The target is cellular retinoic acid-binding protein 1 from Gadus.

Target sequence: MVDQFVGTWKMSLSENFDEYMRAIGVGMASRQVGNVIKPKFIVSVAEGVISMKTQSTFKSTEIKFKLDEEFEERTADDRVTKVGSTIVSFINGKLVQKQTWDGRSTTLERALESGKLITTCTAGDVVAVRTYEREA

Starting nanobody, numbered sequentially along the chain: QVQLQESGGGLVQPGGSLRLSCAASGFTLSTYAMSWVRQAPGEGREWVSSIGENTDSGYYADSVKGRFTIARDNVKNTLYLLMDSLKSDDTAVYYCARLGDRIGGILSWGQGTQVTVSS

Modelled complex:
């Protein structure tokens, strides 16, 4: 089930990510860096809690959650604190992450295909695809 | 109160060097991604350089690669931009910016410091 996603994943391909970042409101400075970095994606599970880390030399983030349990994320952007809501589900072999904040929403679907992790990022009509290969 | 105070700008000849400083107060500078952004007269804001949170890794716009170096001094809670081989196109007001968490928007900036490169 989710165990198939456990490990360290190295990004090998990123398509249309600048447009996705723009669609979800990412600021110019962060988009410039986001277009050139290839973060690691690290998935672990302990005592029923799933951890997803995005690790890079620019920023590192981590969320911890249980499937189908909504959780709040508090962020500070553009001189305000924003509260978002996230739920992650396991549907038809895919990890489906839905996030909402400030009247916006995005969906990240994670699937395993031919030993690769494919993350599809959707915001409105904008679709970005990021492909990862298992490192460990 | 979060404050960012830029300094170190001035008038310099082409080929010259300057070091810009951004003194931070009210937060620990090393725990945030930070950027230098510049604005020339009549132009929009242009990204110059960023440094990662909790790292010394710098990122640079193509127009400044090899000439500019971003660095920070965690003891002084100060961000630097070391500028070498300055060109007239580098003339602008330079702003230090603290970047946000999720979307990476700008949380704070200072009032800027003027850099003028003229022959």
């Amino acid at each position: 089930m989710v165990d198939q996603f456990v490990g360290t994943w190295k990004m090998s391909l990123s398509e249309n990510f600048d447009e996705y970042m723009r669609a979800i409101g990412v600021g110019m400075a962060s988009r410039q860096v986001g277009n050139v970095i290839k973060p690691k994606f690290i998935v672990s599970v302990a005592e029923g809690v799933i951890s997803m880390k995005t690790q890079s030399t620019f920023k590192s983030t981590e969320i911890k959650f249980k499937l189908d349990e909504e959780f709040e994320e508090r962020t500070a952007d553009d001189r305000v604190t924003k509260v978002g809501s996230t739920i992650v589900s396991f549907i038809n072999g895919k990890l489906v992450q839905k996030q909402t904040w400030d009247g916006r929403s995005t969906t990240l679907e994670r699937a395993l295909e031919s030993g690769k992790l494919i993350t599809t990022c959707t915001a409105g009509d904008v679709v970005a695809v990021r492909t990862y290969e298992r490192e460990a | 109160q979060v404050q960012l105070q830029e300094s170190g700008g001035g008038l310099v000849q082409p080929g010259g060097s300057l070091r810009l400083s951004c003194a931070a107060s009210g937060f620990t500078l090393s725990t945030y991604a930070m950027s230098w952004v510049r604005q020339a007269p009549g132009e929009g804001r242009e990204w110059v350089s960023s440094i990662g949170e909790n790292t010394d890794s710098g990122y640079y716009a193509d127009s400044v690669k090899g000439r500019f170096t971003i660095a920070r001094d965690n003891v002084k809670n100060t961000l630097y931009l070391l500028m070498d081989s300055l060109k007239s196109d580098d003339t602008a007001v330079y702003y230090c910016a603290r970047l946000g968490d999720r979307i990476g928007g700008i949380l704070s900036w200072g009032q800027g410091t003027q850099v003028t490169v003229s022959s």

All structures and changes in binding described here come from computational prediction, not laboratory measurement.

## Variant 1

What does E53G+I103S, in CDR2 and CDR3, do to the starting nanobody?

The pair is predicted to destabilize the complex, so the start remains the working design. Binder E53 lies against target K59 and hydrogen-bonds to the backbone of F58 and S60, whereas glycine only grazes F58. At binder 103, serine keeps the backbone bond to target G27 but loses contact with G25, V26, W101 and D77. Either mutation could be responsible.

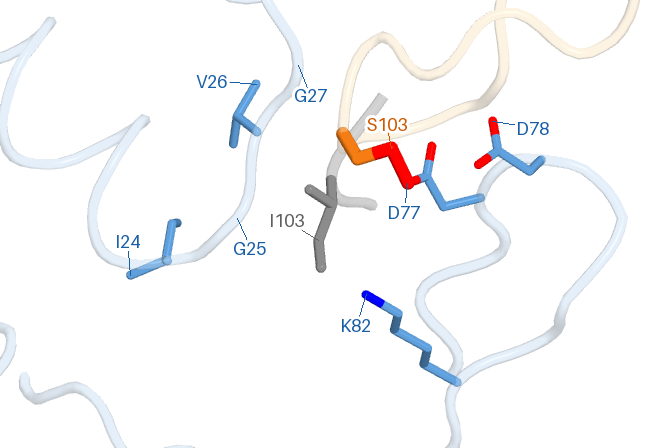
I103S, with the old side chain gray, the new one orange, and target residues including V26, G27 and D77 blue. These views use one predicted model apiece and draw its polar contacts as dashes; the text counts only contacts that most of the models share.

## Variant 2

How does I103L fare on its own?

Predicted affinity is about the same, and I103 stays. Leucine preserves contact with target V26 and W101 and the backbone bond to G27, although those with G25 and D77 disappear. Either hydrophobic side chain seems to suit this nonpolar patch.

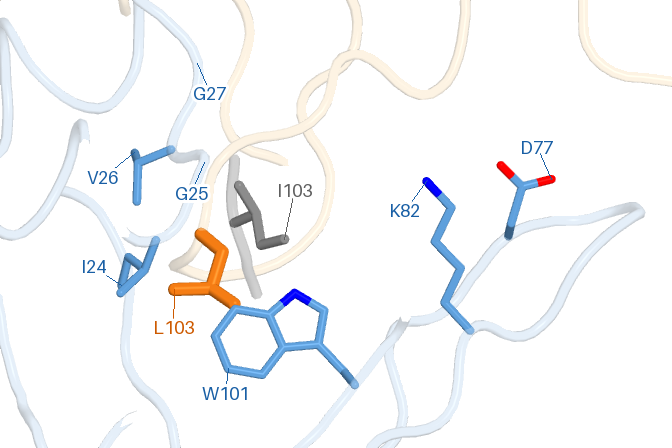
I103L beside target V26, G27 and W101.

## Variant 3

What follows from S57D+I106L, in CDR2 and CDR3?

Computed binding goes down, and neither mutation is kept. Binder S57 originally brushes target T57, while I106 bonds through its backbone to target D78. The variant cannot be placed reliably on the target, so contacts cannot explain the decline.

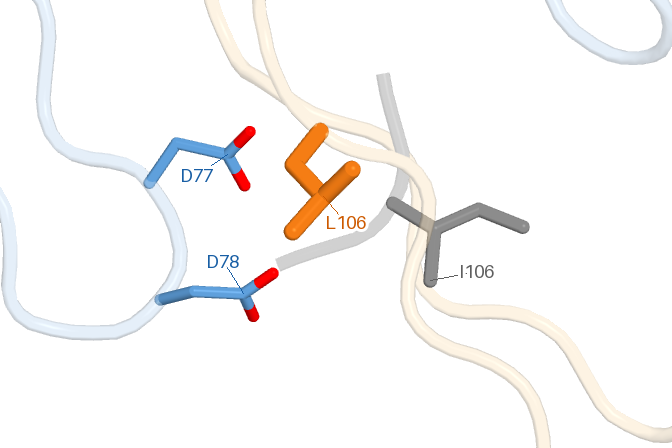
I106L near target D77 and D78.

## Variant 4

What happens when G52A adds a methyl group to CDR2?

Predicted affinity is far lower, so glycine stays. Binder G52 sits at the edge of contact with target T57 and F58. The alanine variant has no dependable modelled arrangement, which leaves the cause uncertain: space may be tight, or the loop may need a backbone shape that favors glycine.

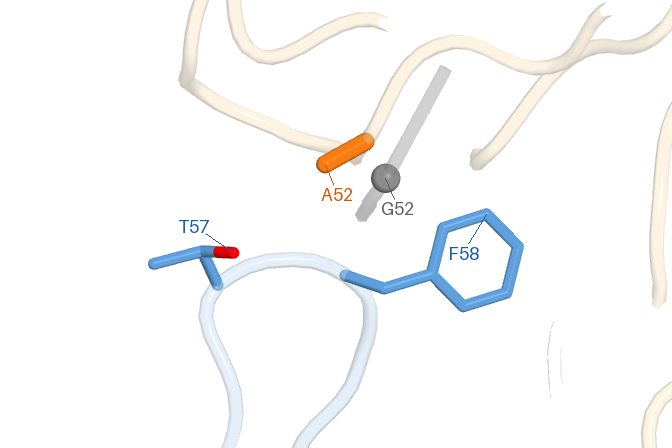
G52A next to target T57 and F58.

## Variant 5

How does the complex respond to S35H+G105R, in CDR1 and CDR3?

This pair is predicted to stabilize the complex and enters the working design. Where binder S35 scarcely reaches target A29, histidine rests against it and hydrogen-bonds to S30 in the same helix. Binder R105 loses the backbone bond that glycine makes to target D77. The longer reach of histidine is a plausible source of the gain, but the pairing prevents assigning credit.

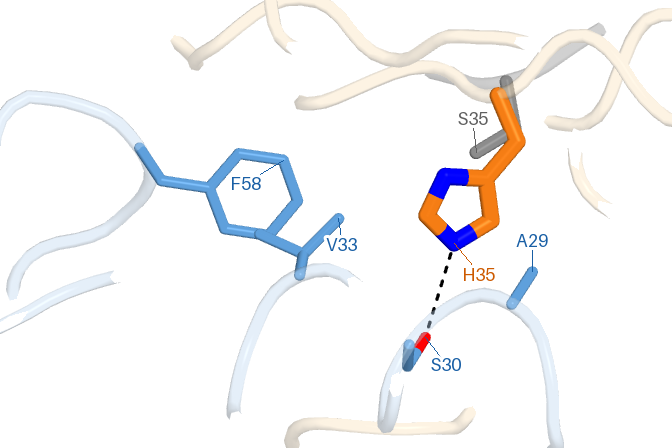
S35H among target A29, S30, V33 and F58.

## Variant 6

What is the effect of removing a CDR3 charge with D101L?

Computed binding goes down, and D101 is retained. The aspartate sits near the like charge of target D77, but also touches T75 and A76 and forms hydrogen bonds with A76 and D77. Leucine keeps only the T75 contact and adds a backbone bond to target K59. Here the lost bonds appear to outweigh any relief of repulsion.

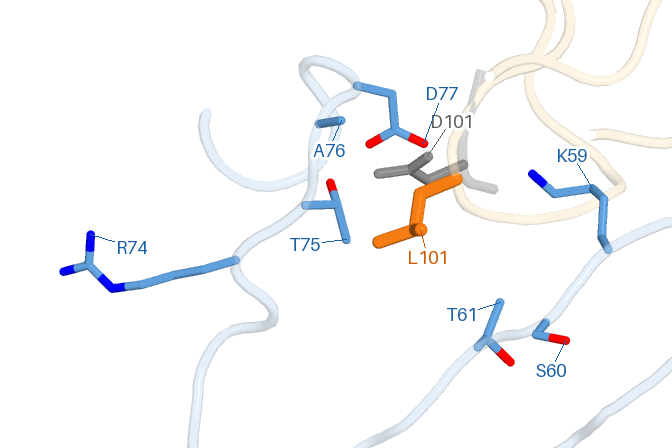
D101L with target K59, T75, A76 and D77.

## Variant 7

What does a small polar side chain, introduced by G52S, do in CDR2?

It is predicted to destabilize the complex severely and is discarded. Serine makes fuller contact with target F58 than glycine does, so the contacts alone do not explain the result. Together with G52A, it suggests that this position has little tolerance for even a small side chain.

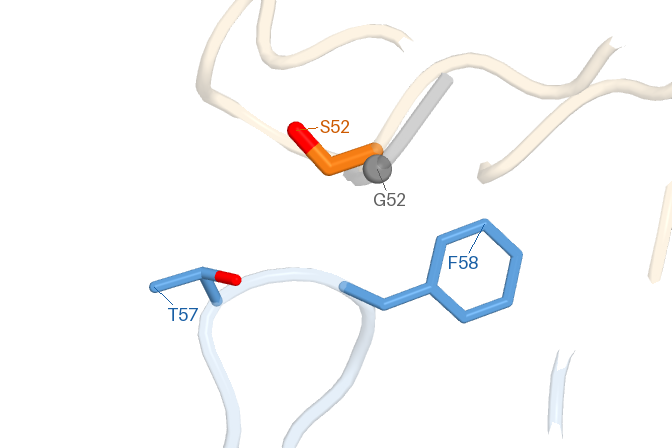
G52S alongside target T57 and F58.

## Variant 8

What comes of L99D, which trades a hydrophobic CDR3 residue for an acid?

Predicted affinity is higher, and D99 joins the working design. Leucine leans on target F58, whereas aspartate forms a salt bridge with K59 and a hydrogen bond with S30. Meanwhile, binder H35 loses its bond to target S30, and binder E53 and G100 lose polar links to target K59. The carboxylate probably serves this amine and hydroxyl better than their previous partners do.

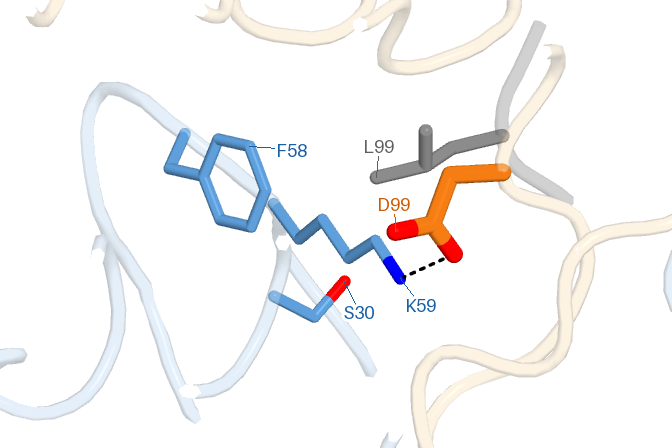
L99D amid target S30, F58 and K59.

## Variant 9

Where does H35S+D99I take the working design?

Computed binding drops sharply, so H35 and D99 remain. Histidine touches target A29 and F58, while serine only skims A29. Isoleucine can make neither the salt bridge to target K59 nor the hydrogen bond to S30. Other binder residues pick up these partners, apparently without compensating, and both mutations may contribute.

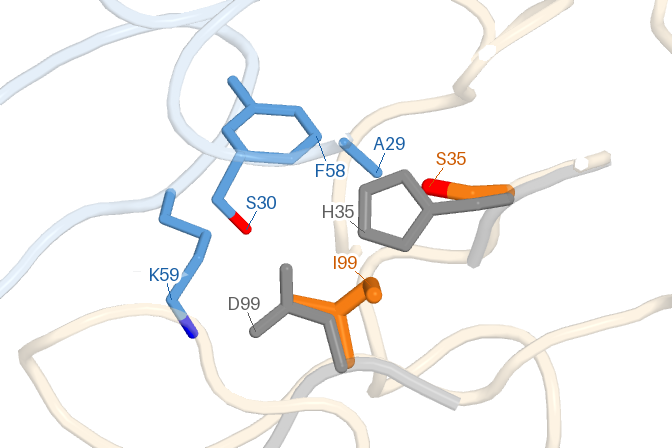
H35S+D99I with target A29, S30, F58 and K59.

## Variant 10

How does Y32A+D99Y, in CDR1 and CDR3, compare?

Predicted affinity is lower, and the pair is set aside. Alanine at binder 32 gives up a hydrogen bond to target D78. Tyrosine at binder 99 lies against target S30, F58 and K59 but lacks the aspartate's polar bonds. Added bulk seems a poor substitute, though Y32A may share the blame.

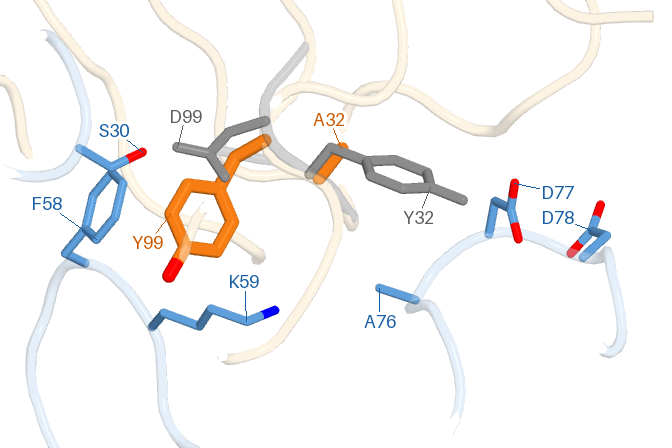
Y32A+D99Y with target S30, F58, K59 and D78.

## Variant 11

What does D101L do now that the binder carries D99?

Computed binding is essentially unchanged, and the working design keeps D101. In this background, the aspartate only bonds through its backbone to target K59. Leucine instead touches target A76, while binder G100 takes up a backbone bond to that lysine. The contrast with variant 6 suggests that D101 now has less to lose.

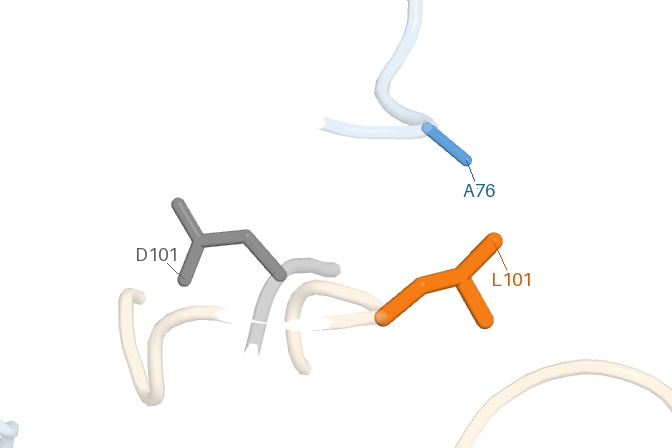
D101L beside target A76.

## Variant 12

What results from D99F+R105K, both in CDR3?

The pair is predicted to destabilize the complex greatly and is not adopted. Phenylalanine meets target S30 and F58 but offers K59 no opposite charge. Binder R105, which by now forms a salt bridge with target D102, becomes a lysine with no lasting contact. The decline fits the other replacements of binder D99, although none isolates that position.

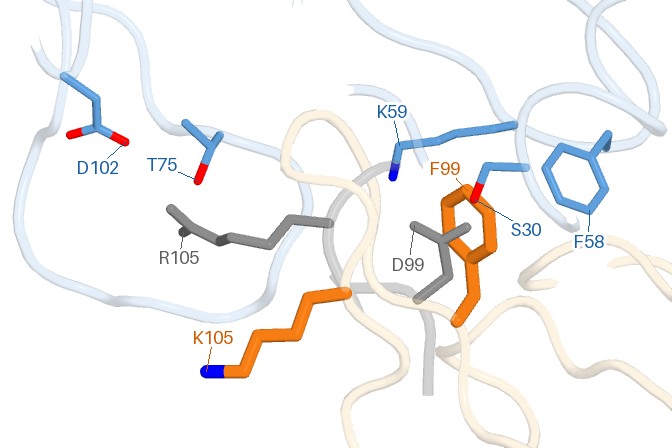
D99F+R105K with target S30, F58, K59 and D102.

## Variant 13

What happens when H35I alone changes CDR1?

Predicted affinity is much lower, and histidine stays. Isoleucine still meets target A29 but no longer reaches F58. Serine also misses that residue, which suggests that the flat histidine ring is valuable for spanning the gap between the target's helix and its F58 loop.

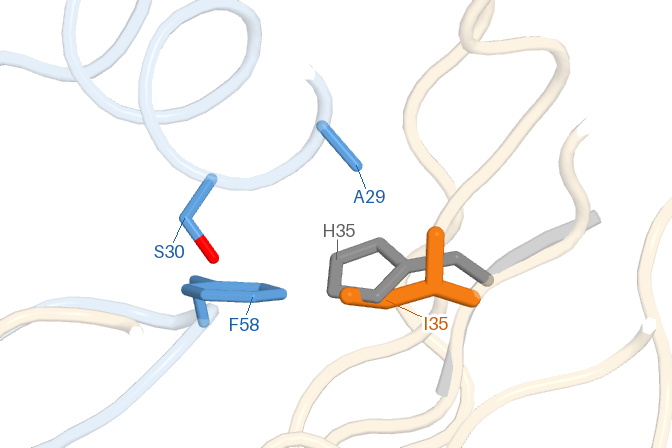
H35I near target A29, S30 and F58.

## Variant 14

How does T55S+Y59W play out in CDR2?

Computed binding goes up, and both mutations are carried forward. Serine keeps the hydrogen bond to the backbone of target T57, though not threonine's close packing. Tryptophan gives up tyrosine's hydrogen bonds to target T57 and F58 and covers V33, I37, T57 and F58. Its broader ring may better suit this mostly hydrophobic surface, but neither mutation is tested alone.

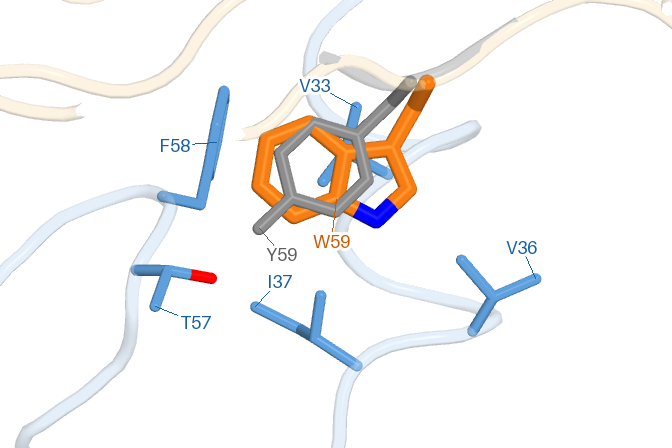
Y59W among target V33, I37, T57 and F58.

## Variant 15

What does R102L+L107I do in CDR3?

Predicted affinity holds roughly level, so the working design stands. Binder 102 exchanges a salt bridge with target E73 and contact with T61 for hydrophobic contact with V83. Binder 107 loses touch with target D77, and the bridge from binder R105 to target D102 also disappears. These salt bridges may contribute little, or the new contact may offset their loss.

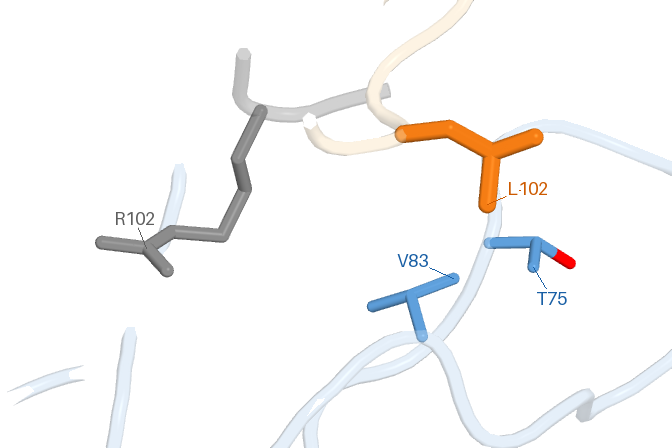
R102L near target T75 and V83, with the old binder laid onto the new pose.

## What the target wants

The best design carries S35H+T55S+Y59W+L99D+G105R. Its predicted affinity is far higher than that of the start, and its interface is modelled with confidence.

Final sequence: QVQLQESGGGLVQPGGSLRLSCAASGFTLSTYAMHWVRQAPGEGREWVSSIGENSDSGWYADSVKGRFTIARDNVKNTLYLLMDSLKSDDTAVYYCARDGDRIGRILSWGQGTQVTVSS

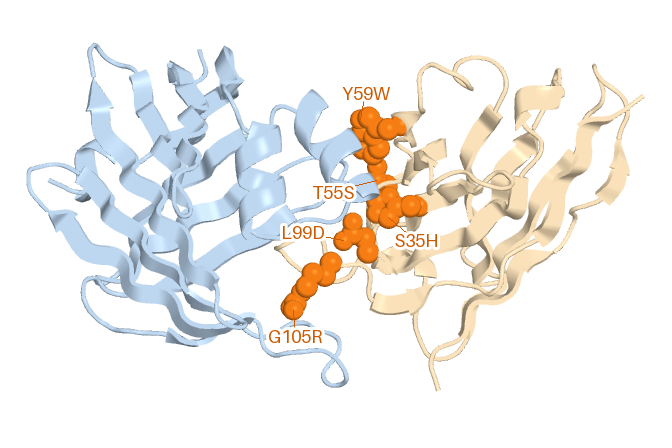
The whole final complex, with the target pale blue, the binder pale orange and the side chains that differ from the start as orange spheres.

The predictions favor a binder that engages both the target helix around A29 and S30 and the target loop from T57 to K59. The clearest preferences are aspartate at binder 99, pairing with target S30 and K59, histidine at binder 35, spanning target A29 and F58, and glycine at binder 52. Tryptophan at binder 59, covering target V33, I37 and F58, is favored together with serine at binder 55. Isoleucine or leucine at binder 103 suits target W101.

The predictions argue against adding a side chain at binder 52, putting isoleucine at 35, replacing the acid at 99 with a hydrophobic or aromatic residue, or trimming 53 and 103 together. Binder positions 101 and 102 look more permissive with D99 in place, so the charge most clearly worth preserving is the one at binder 99, facing target K59.